Side-chain edits in a minibinder against glucosamine 6-phosphate N-acetyltransferase

A binder at this site on glucosamine 6-phosphate N-acetyltransferase from Glomeromycetes faced a mixed chemical problem. The surface combined an acidic stretch, a glycine-rich loop flanked by basic residues, and several nonpolar and aromatic patches. Covering such a surface means displacing water from polar and nonpolar groups alike.

The target sequence was: MGDIEIIHVTTQEEKEKCLQVRKEVFVKEQSCPIEEEIDEHDSSLNCNHFLALKNTQPIGTLRIYPYDDNTPKIAKIGRLSVLKEYRGKGIGALLLNKAESFARSQLGYEKCILHAQKYKSSWYENRGYKVLSDEIFYEAGIEHVKMGKDF

The starting design, an 89-residue minibinder, was: MNMQRVYYLSAGVEDEEIRERARYLLRQYFQLIRYYNEDFDLEGAGFSEEEKREMEREHEEAIRHRKRMREETREQVREALRGYPEALQ

Modelled complex:
């Protein structure tokens, strides 16, 4: 039954619900300081947020913004999070699908790039992403690969 | 040692080099707790049962690895601030 709704955030109220999910996951559950979770992208007009709702309850989110200043047609995805009790149900995939579709059709992005933890690369490949190089880089000591998907 | 409390207290460490080193390590620590819950969704993705089990094993190992690295980074923070025990309270 399709009682999960994914929306593109267009109001401050909806954005606060995205931040609520991120705070629950990263700050409350994982003990990250709020100052490390919220960053400058959250106040940028170029950043688009997506919200997963079960009925009216916020349960998941992600955001999309320009990969860098020199590639305005390339999006980057970040802050994907789903509340603990709703994990393992494909909500992350629904969020990604909606964000990619909207990015292509409404925001004019032509490609999405992300920095995947290496062990998750197969999941993204299954979703149409390709490893862009053999280079492995490290963020906080964890192996990552650069992956991309042409829209 | 409560790492959130250390994060806030370390801002007051007078020695700039020690403060910057400790806060760099603290940021690494908090990056290590941020793990993605993309709903590592294997249902309907066309993976065989064997592939699903392997991906689940890799995920579990990655979580354990991050936990070990967090503990190592916690120790490095403690060492960096050994001259400032008030920041470790």
């Amino acid at each position: 039954m399709g009682d999960i709704e994914i929306i593109h955030v267009t109001t401050q109220e909806e954005k606060e619900k995205c931040l609520q999910v991120r705070k629950e996951v990263f700050v409350k559950e994982q003990s990250c300081p709020i100052e490390e979770e919220i960053d400058e992208h959250d106040s940028s007009l170029n950043c688009n947020h997506f919200l997963a709702l079960k009925n009216t309850q916020p349960i998941g989110t992600l955001r999309i913004y320009p990969y860098d200043d020199n590639t305005p047609k390339i999006a980057k995805i970040g802050r994907l999070s789903v509340l603990k009790e709703y994990r393992g149900k494909g909500i992350g995939a629904l969020l990604l699908n909606k964000a990619e579709s909207f990015a292509r059709s409404q925001l004019g992005y032509e490609k999405c790039i992300l920095h995947a933890q290496k062990y998750k690369s197969s999941w993204y490949e299954n979703r149409g992403y390709k490893v862009l190089s053999d280079e492995i880089f490290y963020e906080a000591g964890i192996e990552h690969v650069k992956m991309g998907k042409d829209f | 040692m409560n790492m959130q409390r250390v994060y806030y207290l370390s801002a007051g460490v007078e020695d700039e080099e020690i403060r910057e080193r400790a806060r760099y390590l603290l940021r690494q620590y908090f990056q290590l707790i941020r793990y993605y819950n993309e709903d590592f969704d294997l249902e309907g993705a066309g993976f065989s049962e064997e592939e699903k089990r392997e991906m689940e094993r890799e995920h579990e190992e990655a979580i354990r690895h991050r936990k070990r690295m967090r503990e190592e980074t916690r120790e490095q923070v403690r060492e960096a601030l050994r001259g400032y025990p008030e920041a470790l309270q």

All structures and outcomes described here were computed predictions, plausible but unverified by measurement. In each step, a script applied one or more edits to the binder that was then the running best.

Step 1. D39N replaced a binder loop aspartate that lay against target Val82 and Gly92 and hydrogen-bonded to the backbone of Gly88, Ile91 and Gly92. Against the running best, predicted binding was weaker, and the starting design was retained. The variant could not be placed reliably on the target. Backbone amides in glycine-rich loops often cradle anions, so a neutral amide may have been a poor substitute for the carboxylate.

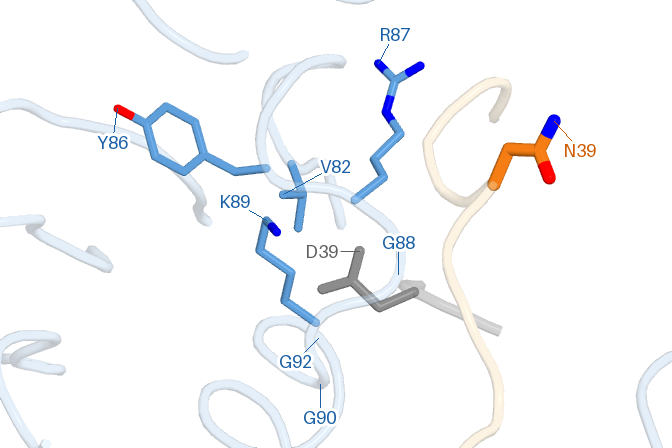
D39N overlaid on the earlier pose, with the old side chain in gray, the new one in orange, and target residues including Val82, Gly88 and Gly92 in blue. These views use one predicted model apiece and draw its polar contacts as dashes; the discussion ignores those that don't recur across predictions.

Step 2. Y35L changed a tyrosine in binder helix 2 that rested on target Gln30. The change seemed to help greatly in the model, and it was carried forward. Leu35 lay against target Gln117, Ile142 and His144, and its backbone hydrogen-bonded to Gln117. Elsewhere, binder Gln4, Tyr8 and Tyr36 gained contacts with target Cys32, Pro33 and Arg87, respectively, while the losses included a salt bridge from binder Glu38 to target Lys120. The compact aliphatic side chain probably fitted a niche that the tyrosine had not occupied.

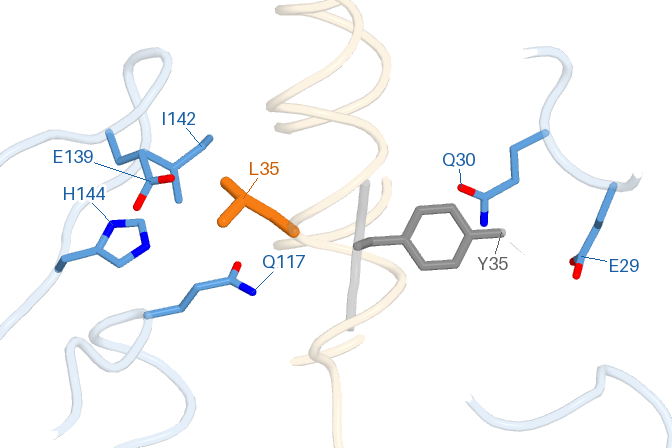
Y35L with target Gln30, Gln117, Ile142 and His144.

Step 3. L32K+L35F altered the new leucine together with binder Leu32, which touched target Ala140 and Ile142. With this pair, modelled binding suffered severely, and neither edit was kept. No dependable pose emerged. A charge on a nonpolar patch or a ring too bulky for the niche could each have been responsible.

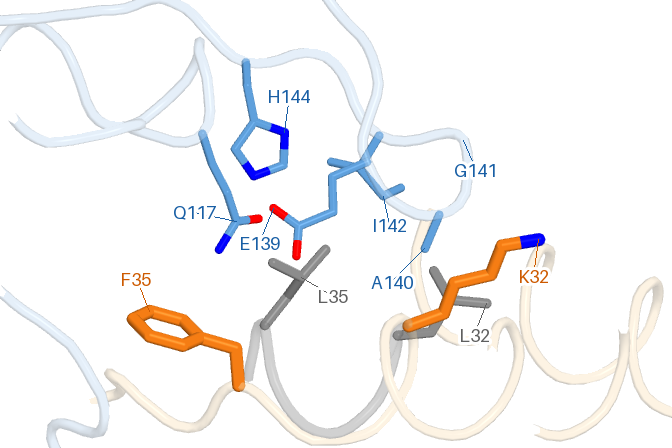
L32K+L35F overlaid on the earlier pose, near target Gln117, Ala140, Ile142 and His144.

Step 4. A45T+H65Y changed binder loop residue Ala45, whose backbone hydrogen-bonded to target Asn126, and His65 of helix 3, which only grazed target Gly141 and Ile142. Relative to the running best, the variant was predicted to bind far more weakly and was dropped. Its placement was uncertain. Both edits added bulk, but the earlier contacts did not explain so large a loss.

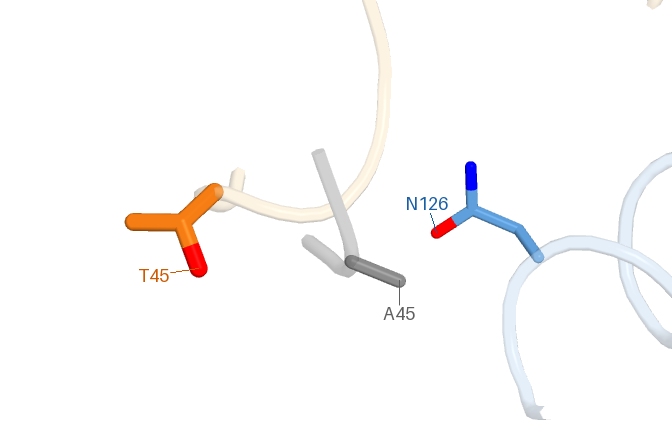
A45T overlaid on the earlier pose, beside target Asn126.

Step 5. Q31I+A45S+M69L edited binder Gln31 in helix 2, which touched target Ala140, Ala45 with its backbone bond to target Asn126, and Met69 in helix 3, which touched target Gly141. The combination appeared to help predicted binding and became the running best. Ile31 covered target Glu139 as well as Ala140, Ser45 kept the backbone bond, and Leu69 reached target Ile142 as well as Gly141. Binder Tyr36 lost its hydrogen bond to target Arg87. Broader nonpolar coverage around this target turn was a plausible cause, although no single edit could be credited.

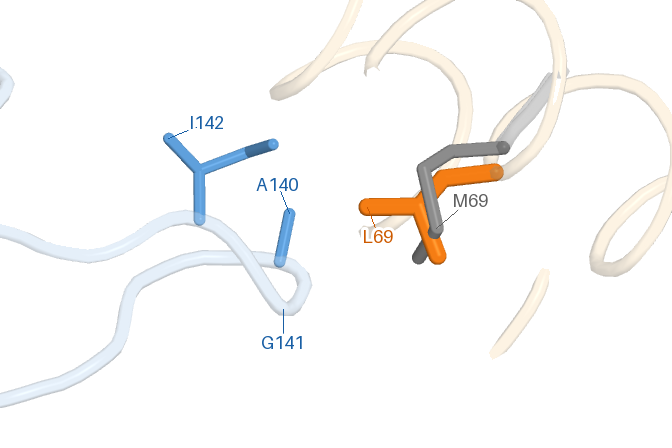
M69L with target Ala140, Gly141 and Ile142.

Step 6. R34K replaced a binder helix 2 arginine that formed a salt bridge with target Glu37, hydrogen-bonded to the Glu36 backbone, and lay against Phe26 and the similarly charged Arg79. With lysine here, computed binding suffered, so arginine stayed. Lys34 kept the salt bridge and touched target Phe26 and Cys32, still close to Arg79, but the backbone bond disappeared. Binder Gln4 and Tyr7 also lost packing against target Cys32 and Glu35, respectively. Positive charge alone seemed insufficient, perhaps because the flat guanidinium group can engage several acceptors across a wider span.

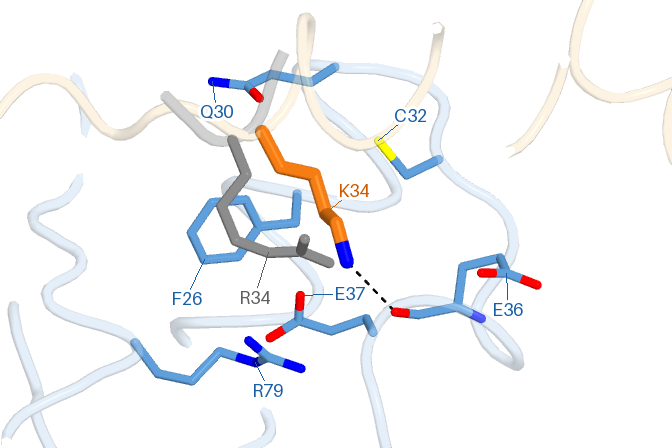
R34K with target Phe26, Cys32, Glu36, Glu37 and Arg79.

Step 7. Q4R+R66I changed binder Gln4 in helix 1, which lay along target Ser31, Cys32 and Pro33 and hydrogen-bonded to the Cys32 backbone, and binder Arg66 in helix 3, which bonded to target Gln117 and touched Ile142. Compared with the running best, predicted binding was stronger, and both edits were adopted. Arg4 kept its packing and bonded instead to the backbone of target Val27. Ile66 gave up the bond to target Gln117 but stayed on Ile142. The gain may have come from arginine's longer reach, a better nonpolar match at position 66, or both.

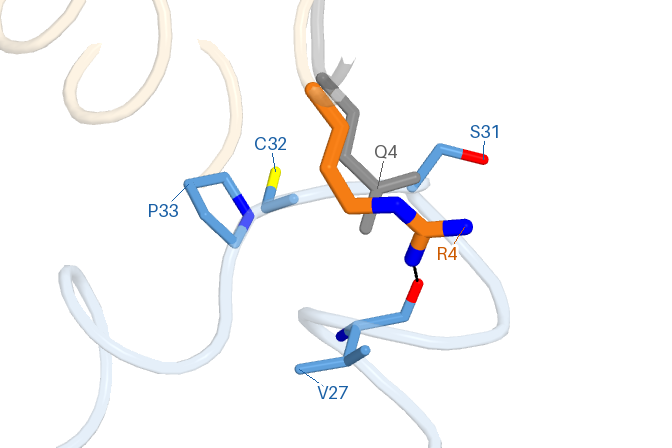
Q4R with target Val27, Ser31, Cys32 and Pro33.

Step 8. Y7F+D39N altered binder Tyr7 in helix 1, which covered target Pro33, Glu35 and Glu36 and hydrogen-bonded to Glu36, and binder Asp39, which by then touched target Arg87 and bonded through its backbone to Lys120. The change seemed to hurt badly in the model and was discarded. No reliable pose was found. D39N had been unfavorable alone, though among different contacts, so any added cost of removing the tyrosine hydroxyl remained unresolved.

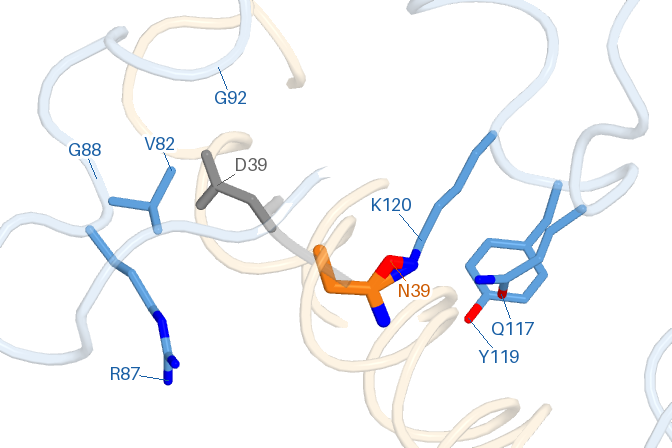
D39N with target Val82, Arg87, Gly88 and Lys120.

Step 9. A11R+I33V+N37Q edited binder Ala11 in helix 1, which had no consistent target contact, and two helix 2 residues. Ile33 touched target Gln30 and Cys32, while Asn37 lay against and hydrogen-bonded to target Gln30. With these edits, predicted binding was essentially unaffected, and the running best stood. Arg11 brushed target Glu35, Val33 and Gln37 kept their predecessors' partners, and Gln37 added a bond to target Arg87. Binder Phe30 also reached target Glu36. The added polar contacts may have done little more than replace interactions with water.

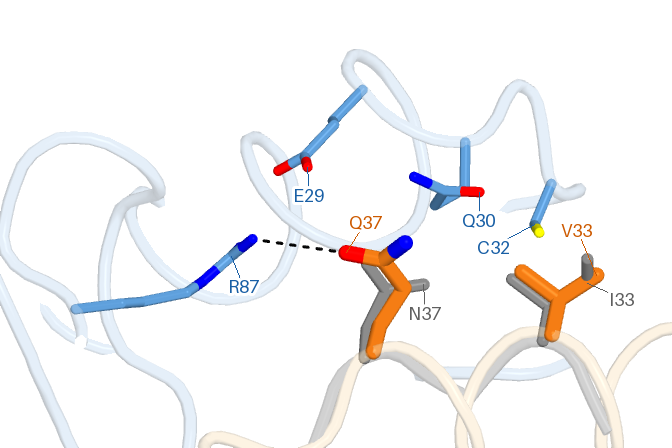
I33V+N37Q with target Glu29, Gln30, Cys32 and Arg87.

Step 10. A11R+I33V again changed the unengaged binder Ala11, along with Ile33 beside target Gln30 and Cys32. Against the running best, modelled binding was about equivalent, and the pair was not kept. Val33 preserved its contacts, and Arg11 now formed a salt bridge with target Glu35. Such a bridge may barely repay the cost of desolvating and ordering its charged groups.

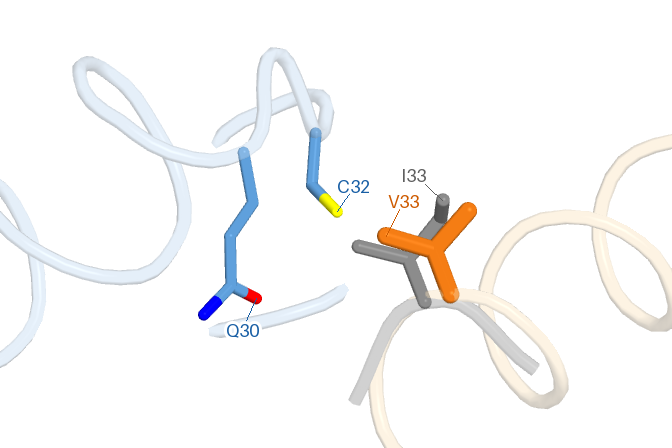
I33V with target Gln30 and Cys32.

Step 11. Y36Q replaced a binder helix 2 tyrosine that made only glancing contact with target Gln30. The change seemed to hurt predicted binding greatly and was rejected. Gln36 hydrogen-bonded to target Gln30, but the binder shifted. Its Asn2 and Arg4 gained contacts with target Ser31, and its Tyr24 reached target Ala140. Meanwhile, its Arg4 left target Cys32 and Pro33, and its Tyr7 no longer rested on target Glu35. The ring at position 36 may have supported the binding geometry in a way its sparse contacts did not reveal.

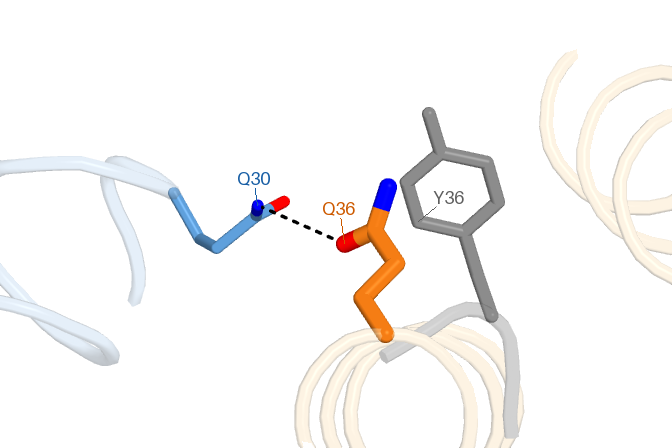
Y36Q beside target Gln30, with the old binder overlaid on the new pose.

Step 12. I33V+Y36E+N37Q changed three binder helix 2 residues that all bordered target Gln30. For this combination, computed binding suffered heavily, and the running best remained. The pose moved again, with the same helix 1 losses, while binder Tyr24 and Leu26 found new partners. Val33 touched target Phe26 and Gln30, Gln37 moved to target Leu80, Ser81 and the Val82 backbone, and Glu36 of the binder sat near target Glu29. Since the other two edits had been tolerated in step 9, loss of the tyrosine was the likeliest cause, possibly compounded by charge repulsion.

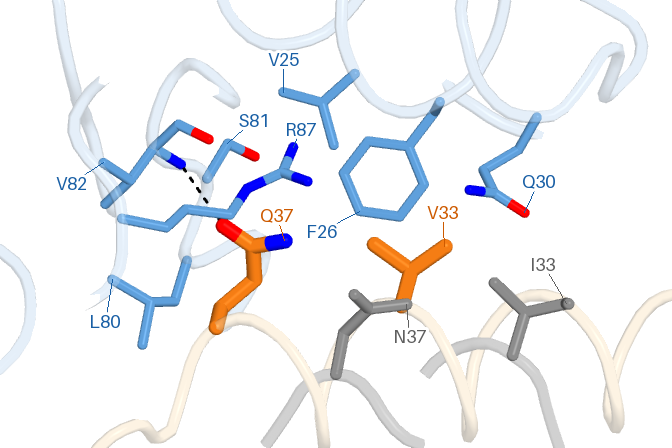
I33V+N37Q with target Phe26, Gln30, Leu80, Ser81 and Val82, the old binder overlaid on the new pose.

Step 13. I33Q+R34W replaced binder Ile33, next to target Gln30 and Cys32, and binder Arg34, which engaged target Phe26, Glu37 and the Glu36 backbone. Relative to the running best, expected binding was far weaker, and the edits were dropped. The model gave no trustworthy placement. Tryptophan could not supply arginine's salt bridge and glutamine made a nonpolar contact polar, so either may have contributed.

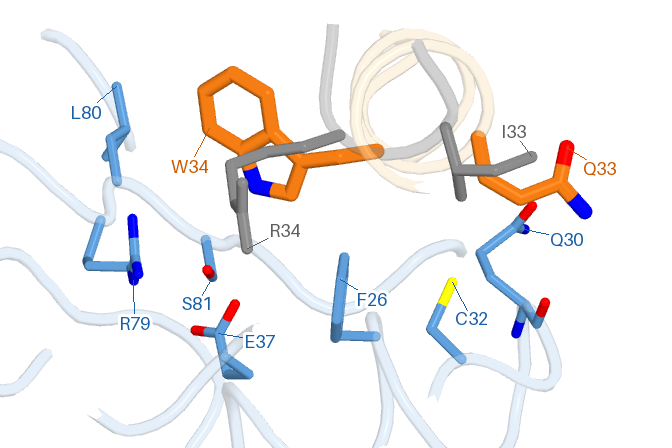
I33Q+R34W overlaid on the earlier pose, near target Phe26, Gln30, Cys32, Glu37 and Arg79.

Step 14. I33V alone shortened the binder side chain lying against target Gln30 and Cys32. The change seemed to do almost nothing to predicted binding, and isoleucine was retained. Valine touched the same residues, suggesting that the extra carbon contributed little.

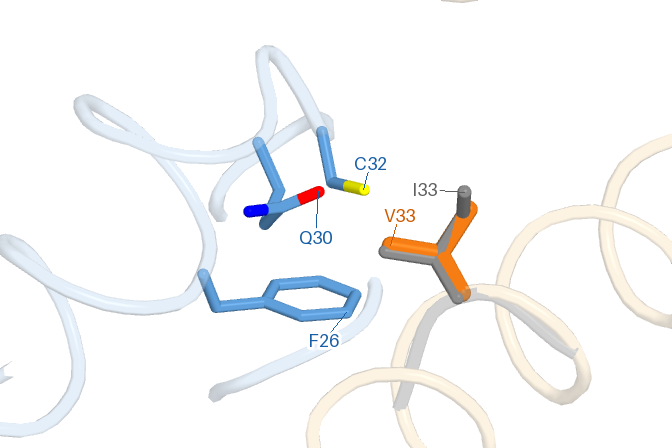
I33V with target Phe26, Gln30 and Cys32.

Step 15. N37Y+L69K edited binder Asn37, hydrogen-bonded to target Gln30, and binder Leu69, resting on target Gly141 and Ile142. With this pair, modelled binding was largely unaffected, and neither edit was carried forward. Tyr37 still touched target Gln30 but lacked the hydrogen bond, and Lys69 kept leucine's partners. Lysine's methylene chain may have provided similar packing while leaving its charge in water.

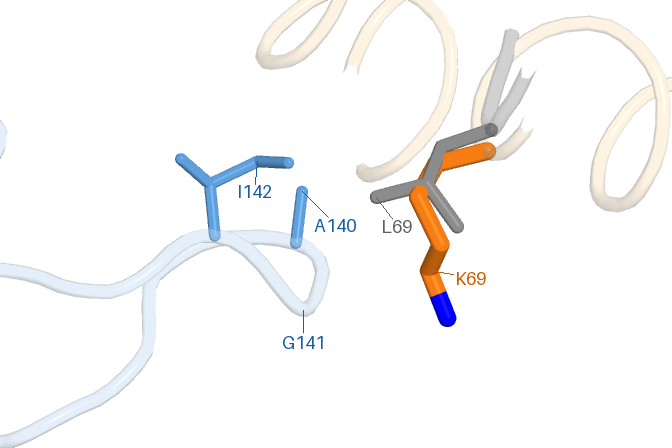
L69K with target Ala140, Gly141 and Ile142.

Step 16. I33V+D39N+E43F combined the valine edit beside target Gln30 and Cys32 with two in the binder loop, where Asp39 contacted target Arg87 and Lys120, and Glu43 lay against target Lys89. Compared with the running best, predicted binding was far weaker, and the variant was discarded. Its pose could not be established. Because I33V alone was neutral, the loop edits were the probable cause, perhaps by removing negative charge beside basic target residues.

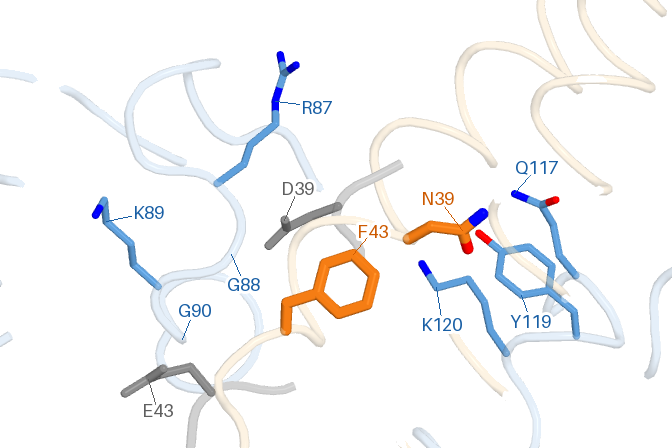
D39N+E43F overlaid on the earlier pose, near target Arg87, Gly88, Lys89 and Lys120.

The best design overall came from step 7 and carried Q4R+Q31I+Y35L+A45S+R66I+M69L. It was predicted to bind far better than the starting design, with a confidently modelled interface.

Its sequence was: MNMRRVYYLSAGVEDEEIRERARYLLRQYFILIRLYNEDFDLEGSGFSEEEKREMEREHEEAIRHIKRLREETREQVREALRGYPEALQ

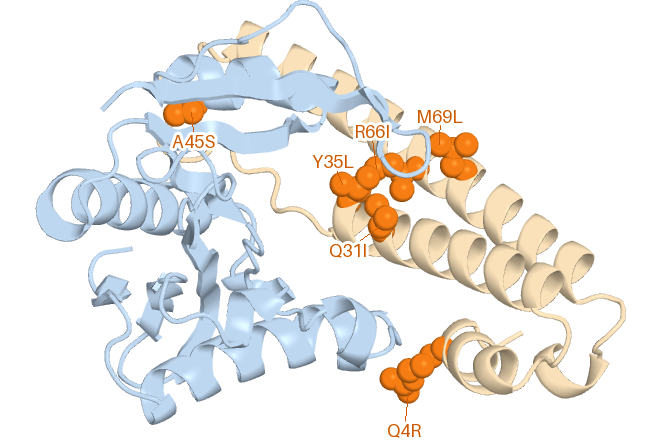
The whole final complex, with the target in pale blue, the binder in pale orange, and side chains that differ from the start as orange spheres.

For this target, the predictions favored aliphatic side chains facing target Gln117 and the stretch from Glu139 to His144. Binder Leu35 was the clearest case and the only improvement isolated to a single edit. Binder Ile31, Leu32, Ile66 and Leu69 surrounded the same patch, although position 69 also accepted lysine in a paired edit. Facing the target segment from Phe26 to Glu37, the predictions favored arginine at binder position 34 and either isoleucine or valine at 33, with binder Arg4, Tyr7 and Tyr8 combining packing and hydrogen bonds. They also favored keeping binder Tyr36, despite its slight contact, and an acidic loop containing Asp39.

The predictions argued against neutralizing binder Asp39, exchanging its Arg34 for lysine, or replacing its Tyr36 with a flexible polar residue. L32K+L35F, A45T+H65Y and I33Q+R34W were strongly disfavored as pairs, without one edit being singled out. Extra polar contacts from binder positions 11 and 37 brought no predicted gain.